The target is the molybdopterin synthase sulfur carrier subunit from Alphaproteobacteria.

Target sequence: MAKVKVTLTTGTALQFTDGATEVHVEARNADQMVKALEARFPGLGTAIEQTMSIAIDGVILPDAFLEKVDEDSEISILPKIGGGKKISNSKTY

Starting minibinder: SKERRKRNAKRFRESAVEFYKEQYKEVYGGDPDEEEVKKKIEELVENIFVDIMKNQGREDLLQ

Predicted structure:
Amino acid sequence: MAKVKVTLTTGTALQFTDGATEVHVEARNADQMVKALEARFPGLGTAIEQTMSIAIDGVILPDAFLEKVDEDSEISILPKIGGGKKISNSKTY
Amino acid sequence: SKERRKRNAKRFRESAVEFYKEQYKEVYGGDPDEEEVKKKIEELVENIFVDIMKNQGREDLLQ
């Protein structure tokens, strides 16, 4: 397990982490990272899977859950347009 | 290292523009290269990039 640093946008931090824009979790890959974030900040891991995307070392990976992470990884969480979902007769922000 | 962070920041900008262009096409079915749309995507990316750099204590990369 490595202690990884995850950077959030200010808006995401206000919504899920009480304003903490840098958070640390133990993980060896992106899947473990998302699960650890969800355990610490209820709703954040789900939001990452559904309405956000992960950037690792400057590369935005739409499906990154097996990607390796470590203490040197530069990890950021970005919002998707329209909440990442397109459903007939439904709208999300 | 500072060199790696600078390279990753440049890559982030480029990757984010392409990501949001693909998202625009997926969500709205429109042309992300239309001038008005392109400007909105670039503004969105710049706002996110500035926010992330500030939150990482890397405002020096905002040149």
């Amino acid at each position: 397990m490595a202690k990884v640093k995850v950077t959030l946008t200010t808006g995401t931090a206000l919504q899920f982490t009480d304003g903490a824009t840098e958070v640390h979790v133990e993980a060896r890959n992106a899947d473990q990272m998302v699960k650890a974030l969800e355990a610490r900040f209820p709703g954040l891991g789900t939001a990452i899977e559904q309405t956000m995307s992960i950037a690792i070392d400057g590369v935005i990976l739409p499906d990154a859950f097996l990607e390796k992470v470590d203490e040197d990884s530069e990890i950021s969480i970005l919002p998707k347009i329209g909440g990442g979902k397109k459903i007939s007769n439904s709208k999300t922000y | 290292s500072k060199e790696r962070r600078k390279r990753n920041a440049k890559r982030f900008r480029e990757s984010a523009v392409e990501f949001y262009k693909e998202q625009y096409k997926e969500v709205y079915g429109g042309d992300p290269d239309e001038e008005e749309v392109k400007k909105k995507i670039e503004e969105l990316v710049e706002n996110i990039f500035v926010d992330i750099m500030k939150n990482q204590g890397r405002e020096d990369l905002l040149q």

All structures and binding effects described here are computed predictions, not measurements.

## Variant 1

Would the binder changes Arg5His, Tyr28Leu and Gln56Lys be a gain or a loss for binding?

Result: A predicted gain over the starting design, making this variant the incumbent. On the first helix, His5 hydrogen-bonds to target Glu74, which arginine only grazed. On the second, Lys56 trades a hydrogen bond with target Thr7 for a salt bridge to the same glutamate. Engaging this acid may outweigh the packing that the smaller Leu28 gives up on target Ile81.

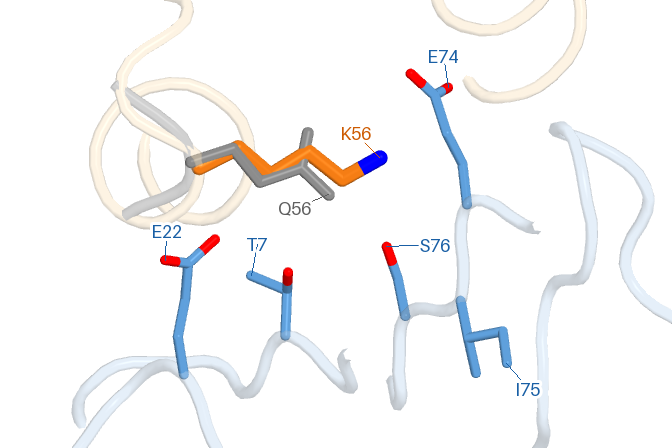
Gln56Lys near target Thr7, Glu74 and Ser76, with the old side chain gray, the new one orange and target residues blue. Dashes in these pictures mark polar contacts in a single prediction; the description keeps to bonds found in a majority of the models.

## Variant 2

Does the variant with His5Asp, Gly30Leu and Lys56Met lose affinity?

Result: No, it gains predicted affinity and becomes the incumbent. The local contacts do not explain this: Asp5 puts a negative charge near target Glu74, Met56 forfeits the salt bridge, and loop residue Leu30 makes no lasting contact. New packing elsewhere may compensate, with binder Tyr24 and Val27 meeting target Ile81.

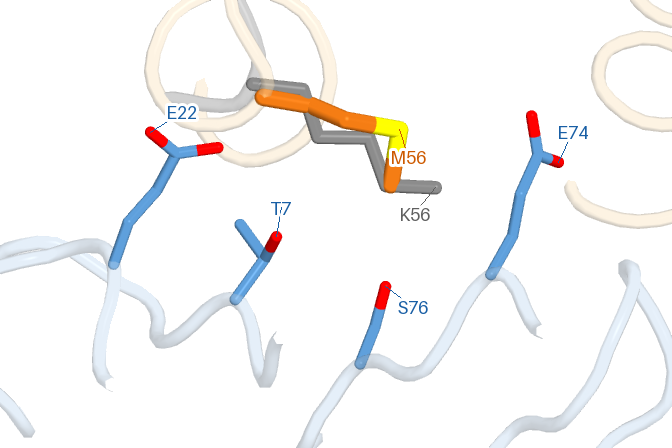
Lys56Met beside target Thr7, Glu74 and Ser76.

## Variant 3

How is the thermodynamic favourability of binding affected by Val27Ile and Ile52Ser?

Result: It goes down in the prediction. Ile27 keeps most of valine's contacts, including the backbone hydrogen bond to target Ile87. On the second helix, Ile52 rests against target Thr7, Thr9, Ser76 and Leu78, a patch the small, polar serine hardly reaches. That lost packing may contribute.

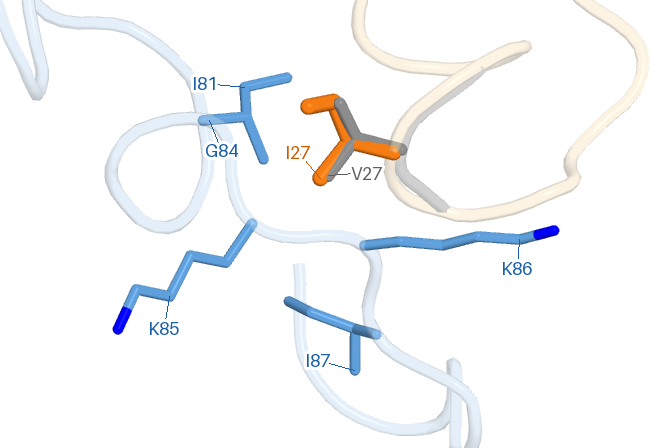
Val27Ile among target Ile81, Gly84, Lys85 and Ile87.

## Variant 4

How would you describe the impact of Arg11Trp, Tyr20Leu and Met56Asn on binding?

Result: Strongly negative, most likely, and no reliable bound structure is predicted. In the incumbent, Arg11 and Tyr20 hydrogen-bond to the target backbone at Asp57 and Pro79 respectively, while Met56 lies against target Thr7. Leucine lacks tyrosine's reach and hydroxyl, which is one possible cause.

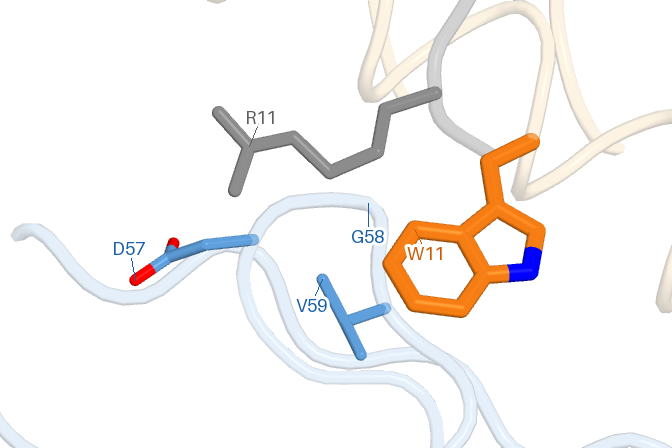
Arg11Trp by target Asp57, Gly58 and Val59.

## Variant 5

Is the variant with Ala16Leu, Tyr24Phe and Leu28Tyr a stronger binder than the incumbent?

Result: No, it is predicted to be about equivalent and is not kept. Leu16 extends from the first helix to target Ile60 and Leu78, Phe24 stays on target Ile81, and Tyr28 adds contact with target Ile87. These nonpolar pairings look suitable, yet bring no clear net benefit.

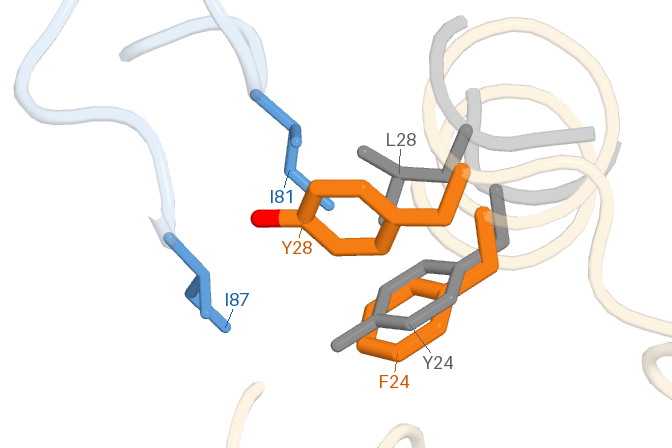
Leu28Tyr and Tyr24Phe next to target Ile81 and Ile87.

## Variant 6

Briefly: what do Asp5His and Glu18Arg do to binding?

Result: No appreciable effect is predicted, so the incumbent stays. His5 replaces a like-charge encounter with target Glu74 by a hydrogen bond and packing, while binder position 18 has no steady contact either way. The contacts do not explain why this friendlier pairing earns nothing.

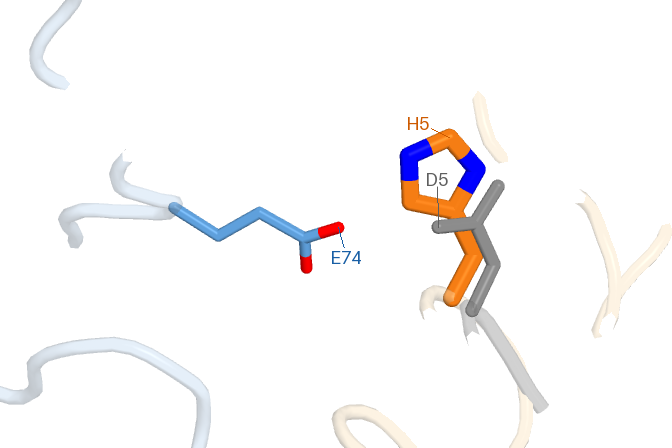
Asp5His beside target Glu74.

## Variant 7

Would Val27Asp, Leu44Trp and Ile52Glu be a gain or a loss for binding?

Result: A large predicted loss. Asp27 abandons valine's packing around target Ile81 and its backbone bond to target Ile87. Glu52 hydrogen-bonds to target Thr9 and Ser76 but no longer covers target Thr7 and Leu78. Placing charges at these packed sites plausibly costs more than Trp44 recovers against target Ile81 and Gly82.

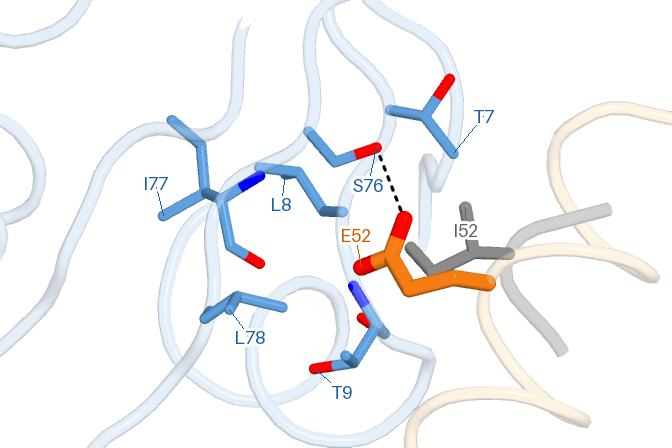
Ile52Glu near target Thr7, Thr9, Ser76 and Leu78.

## Variant 8

Does the variant with Gln23Leu and Asn55Leu lose affinity?

Result: Yes, much of the predicted affinity is lost, and the binder cannot be placed with confidence. In the incumbent, Gln23 hydrogen-bonds to the backbone of target Ile81, and Asn55 to target Thr10 and the backbone of target Leu8. Leucine side chains cannot make such bonds, suggesting that one or both amides matter.

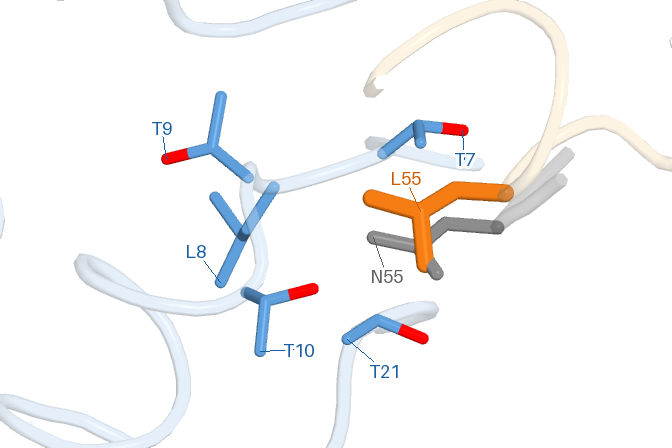
Asn55Leu with target Leu8, Thr10 and Thr21.

## Variant 9

How is the thermodynamic favourability of binding affected by Tyr20Trp, Gln23Met and Asp51Ala?

Result: It is computed to go down sharply, with no dependable bound arrangement. The original residues hydrogen-bond to the target backbone at Pro79, Ile81 and Thr10 respectively. Methionine and alanine remove the bonding groups, and tryptophan alters both bulk and donor position, so several anchors may fail together.

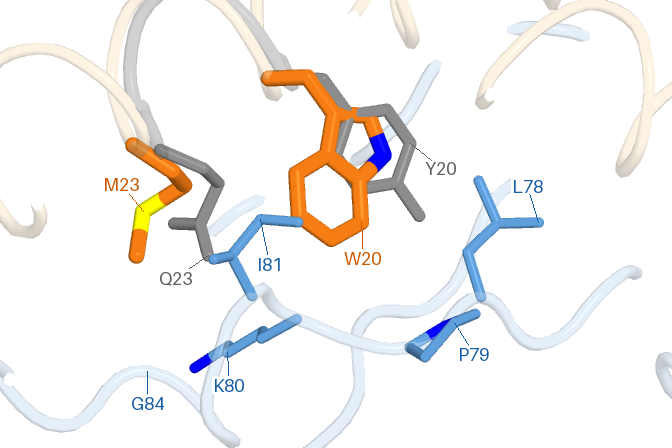
Tyr20Trp and Gln23Met, laid onto the earlier design's pose, near target Pro79, Lys80 and Ile81.

## Variant 10

How would you describe the impact of Ser15Leu, Phe19Leu and Asp51Phe on binding?

Result: Very negative, by prediction, and no trustworthy complex emerges. The incumbent's Ser15 bonds to the backbone of target Ile60, Phe19 covers target Ser53 and Ile60, and Asp51 bonds to target Thr10. Bulky nonpolar groups at binder positions 15 and 51 could both crowd the target and strand its polar atoms.

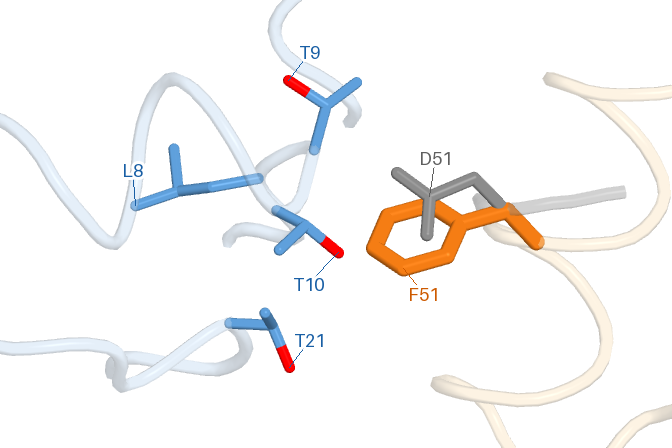
Asp51Phe by target Thr9 and Thr10.

## Variant 11

Is the variant with Leu44Phe, Asp51Lys and Asn55Leu a stronger binder than the incumbent?

Result: No, it is modelled as far weaker. Lys51 makes no stable contact, and Leu55 lies against target Thr9 and Thr21 without asparagine's hydrogen bonds. Phe44 gains packing on target Ile81, but this apparently cannot replace the polar network around target Thr10.

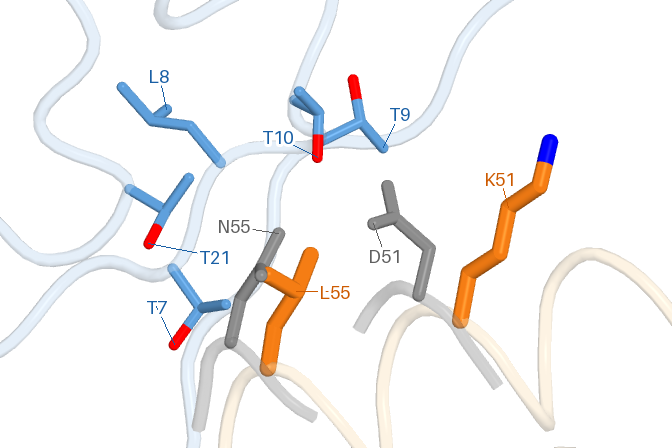
Asn55Leu and Asp51Lys near target Thr9, Thr10 and Thr21.

## Variant 12

Briefly: what do Leu28Ser, Asp51Leu and Asn55Thr do to binding?

Result: They are predicted to impair it severely, leaving the binder's placement uncertain. The incumbent's Leu28 touches target Ile81, while Asp51 and Asn55 both bond to target Thr10. Threonine is still polar, but may be too short to stand in for asparagine, especially with the aspartate gone.

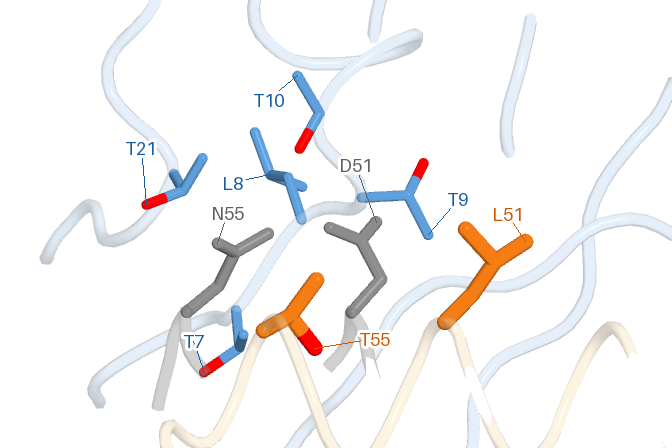
Asn55Thr and Asp51Leu alongside target Leu8, Thr10 and Thr21.

## Variant 13

Would Asn8Tyr, Arg11Gln and Phe19Thr be a gain or a loss for binding?

Result: Neither one, as predicted, and the incumbent remains. Tyr8 preserves the hydrogen bond to target Glu74, and Gln11 the bond to the backbone of target Asp57. Thr19 leaves target Ser53 but still meets target Ile60. This stretch of the first helix seems to tolerate replacements that do similar work.

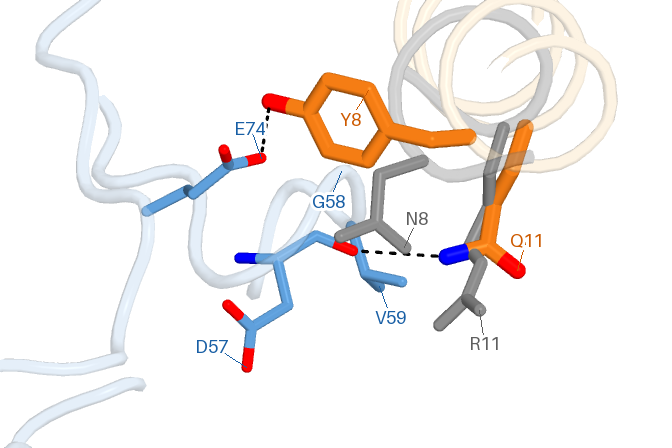
Asn8Tyr and Arg11Gln with target Asp57, Gly58, Val59 and Glu74.

## Variant 14

Does the variant with Ala16Leu, Tyr24Phe and Met56Lys lose affinity?

Result: No, computed affinity rises, and all three changes carry forward. Leu16 reaches target Ile60 and Leu78, Phe24 keeps target Ile81, and Lys56 restores the salt bridge to target Glu74. The neutral variant 5 shares the first two changes, which points toward lysine helping here. However, that variant also carries Leu28Tyr, and variant 2 improves while removing this lysine, so any benefit may depend on context.

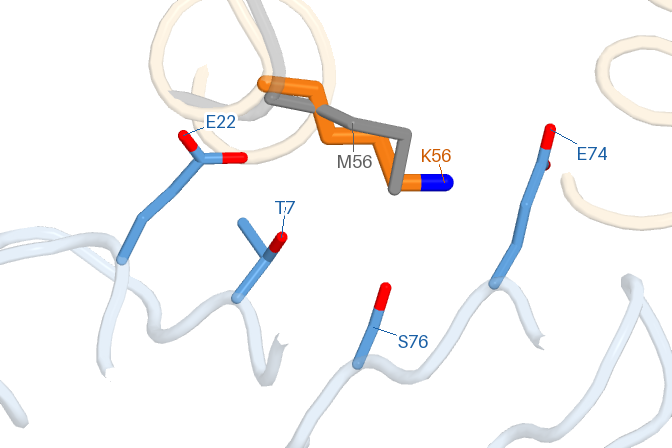
Met56Lys beside target Thr7, Glu74 and Ser76.

## Variant 15

How is the thermodynamic favourability of binding affected by Leu30Asn and Asp51Ser?

Result: It is expected to go down. The binder's loop position 30 remains without steady contact. Ser51 still hydrogen-bonds to the backbone and side chain of target Thr10, but loses aspartate's packing on target Thr9 and Thr10. Aspartate's size or charge may therefore matter as well as its ability to bond.

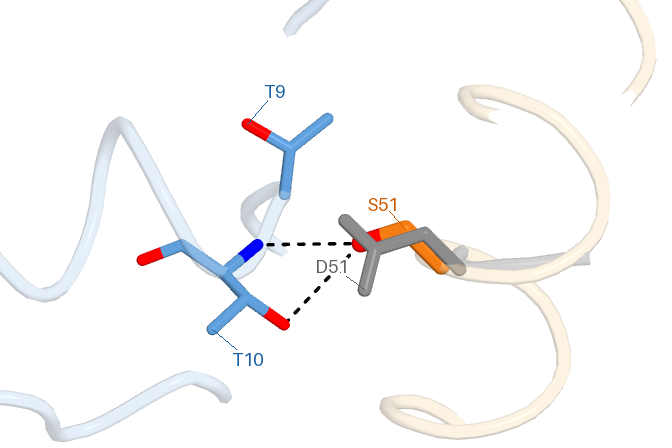
Asp51Ser next to target Thr9 and Thr10.

## Variant 16

How would you describe the impact of Arg11Tyr, Tyr20Val and Asn55Ala on binding?

Result: Most likely negative, by a wide predicted margin. Each change removes a hydrogen bond to the target backbone, at Asp57, Pro79 and Leu8 respectively. Tyr11 rests on target Gly58 and Ala55 on target Thr21, while Val20 falls out of contact. The remaining packing seems a poor substitute for those directional bonds.

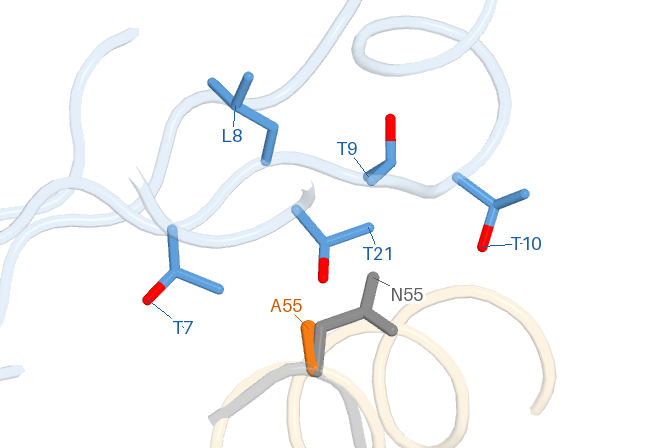
Asn55Ala near target Leu8, Thr10 and Thr21.

## Variant 17

Is the variant with Phe12Leu and Lys40Glu a stronger binder than the incumbent?

Result: Yes, it is predicted to be stronger and becomes the incumbent. Leu12 keeps the backbone bond to target Gly58 but gives up the ring's contacts with target Ala55 and Leu78. On the second helix, Lys40 merely leans on target Tyr93, whereas Glu40 hydrogen-bonds to it and forms a salt bridge with target Lys91. The charge reversal is a plausible source of the gain, though neither change is tested alone.

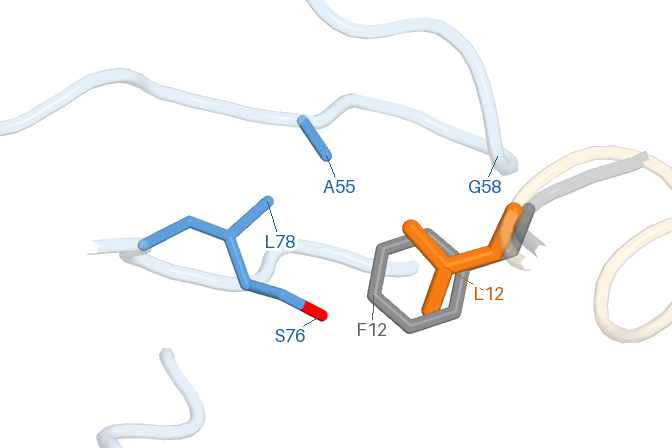
Phe12Leu among target Ala55, Gly58 and Leu78.

## Variant 18

Briefly: what do Val27Ile, Glu43Trp and Ile52Asn do to binding?

Result: Essentially no effect is predicted, and they are not adopted. Ile27 stays on target Ile81. Trp43 exchanges a salt bridge with target Lys91 for packing on target Ile87 and Ser88, while Asn52 exchanges broad packing for a hydrogen bond to target Ser76. These trades may balance, so isoleucine at binder position 52 appears replaceable in some settings.

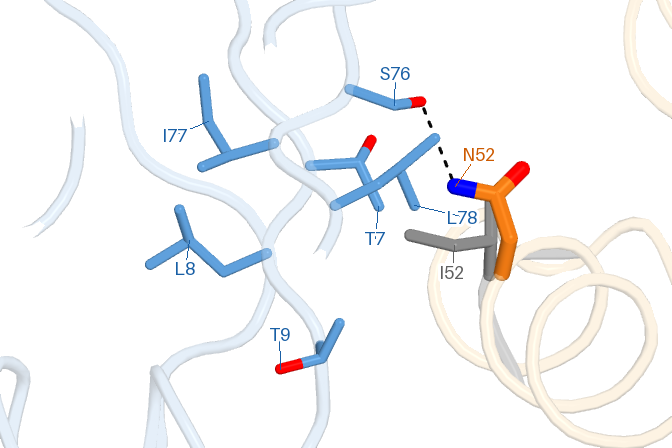
Ile52Asn by target Thr7, Thr9, Ser76 and Leu78.

## Variant 19

Would Leu12Phe, Phe24Tyr and Lys56Met be a gain or a loss for binding?

Result: A predicted loss. Phe12 regains target Ala55 and Leu78, but Tyr24 lacks phenylalanine's contact with target Tyr93, and binder Leu28 and Glu40 also lose interactions with that tyrosine. Met56 drops the salt bridge to target Glu74 and the hydrogen bond to target Ser76. Together, these losses may outweigh the recovered packing.

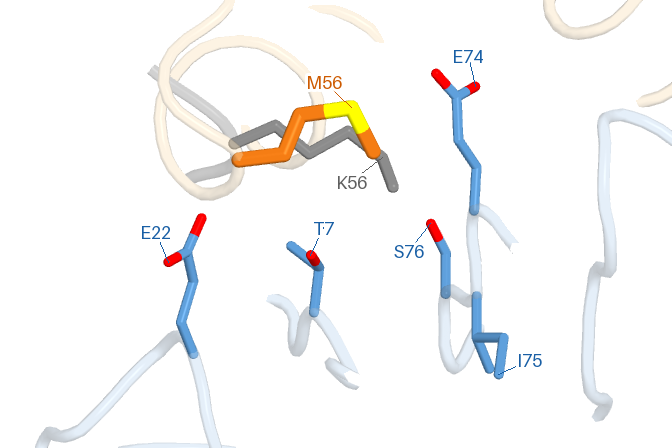
Lys56Met with target Thr7, Glu74 and Ser76.

## Which design comes out best?

Variant 17 is the best overall, with a confidently modelled interface and far better predicted binding than the start. It carries Arg5Asp, Phe12Leu, Ala16Leu, Tyr24Phe, Tyr28Leu, Gly30Leu, Lys40Glu and Gln56Lys.

Final sequence: SKERDKRNAKRLRESLVEFYKEQFKEVLGLDPDEEEVKKEIEELVENIFVDIMKNKGREDLLQ

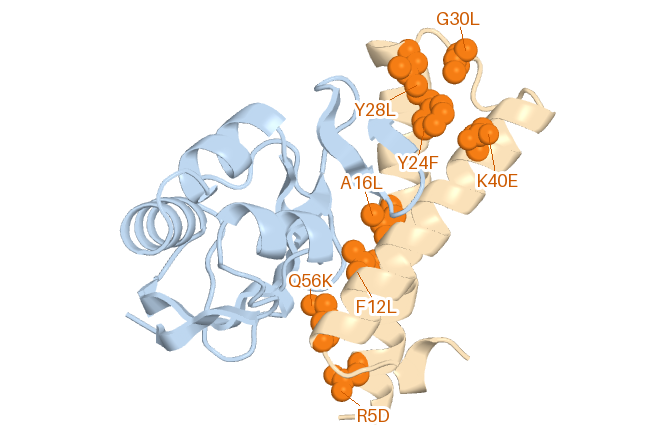
The whole final complex, with the target pale blue, the binder pale orange and side chains that differ from the start as orange spheres.

## What does this target want from a binder?

The predictions favour polar side chains that reach the target's backbone. Binder Asp51 and Asn55 hold the region of target Leu8 and Thr10, while binder Tyr20 and Gln23 bond to target Pro79 and Ile81. Every variant altering one of these four fares worse, although always in company with other changes.

Around these anchors, the predictions favour nonpolar packing: binder Leu16 on target Ile60 and Leu78, binder Phe24, Val27 and Leu28 around target Ile81, and binder Ile52 across target Thr7, Thr9, Ser76 and Leu78. Complementary charges also appear useful, with binder Glu40 facing target Lys91 and, in the later designs, binder Lys56 facing target Glu74. Binder positions 8 and 11 accept alternatives that keep their hydrogen bonds.

The combinations to avoid, on these predictions, are those that make the polar anchors nonpolar, shrink Asp51 or reverse its charge, or put acids at the binder's packed positions 27 and 52.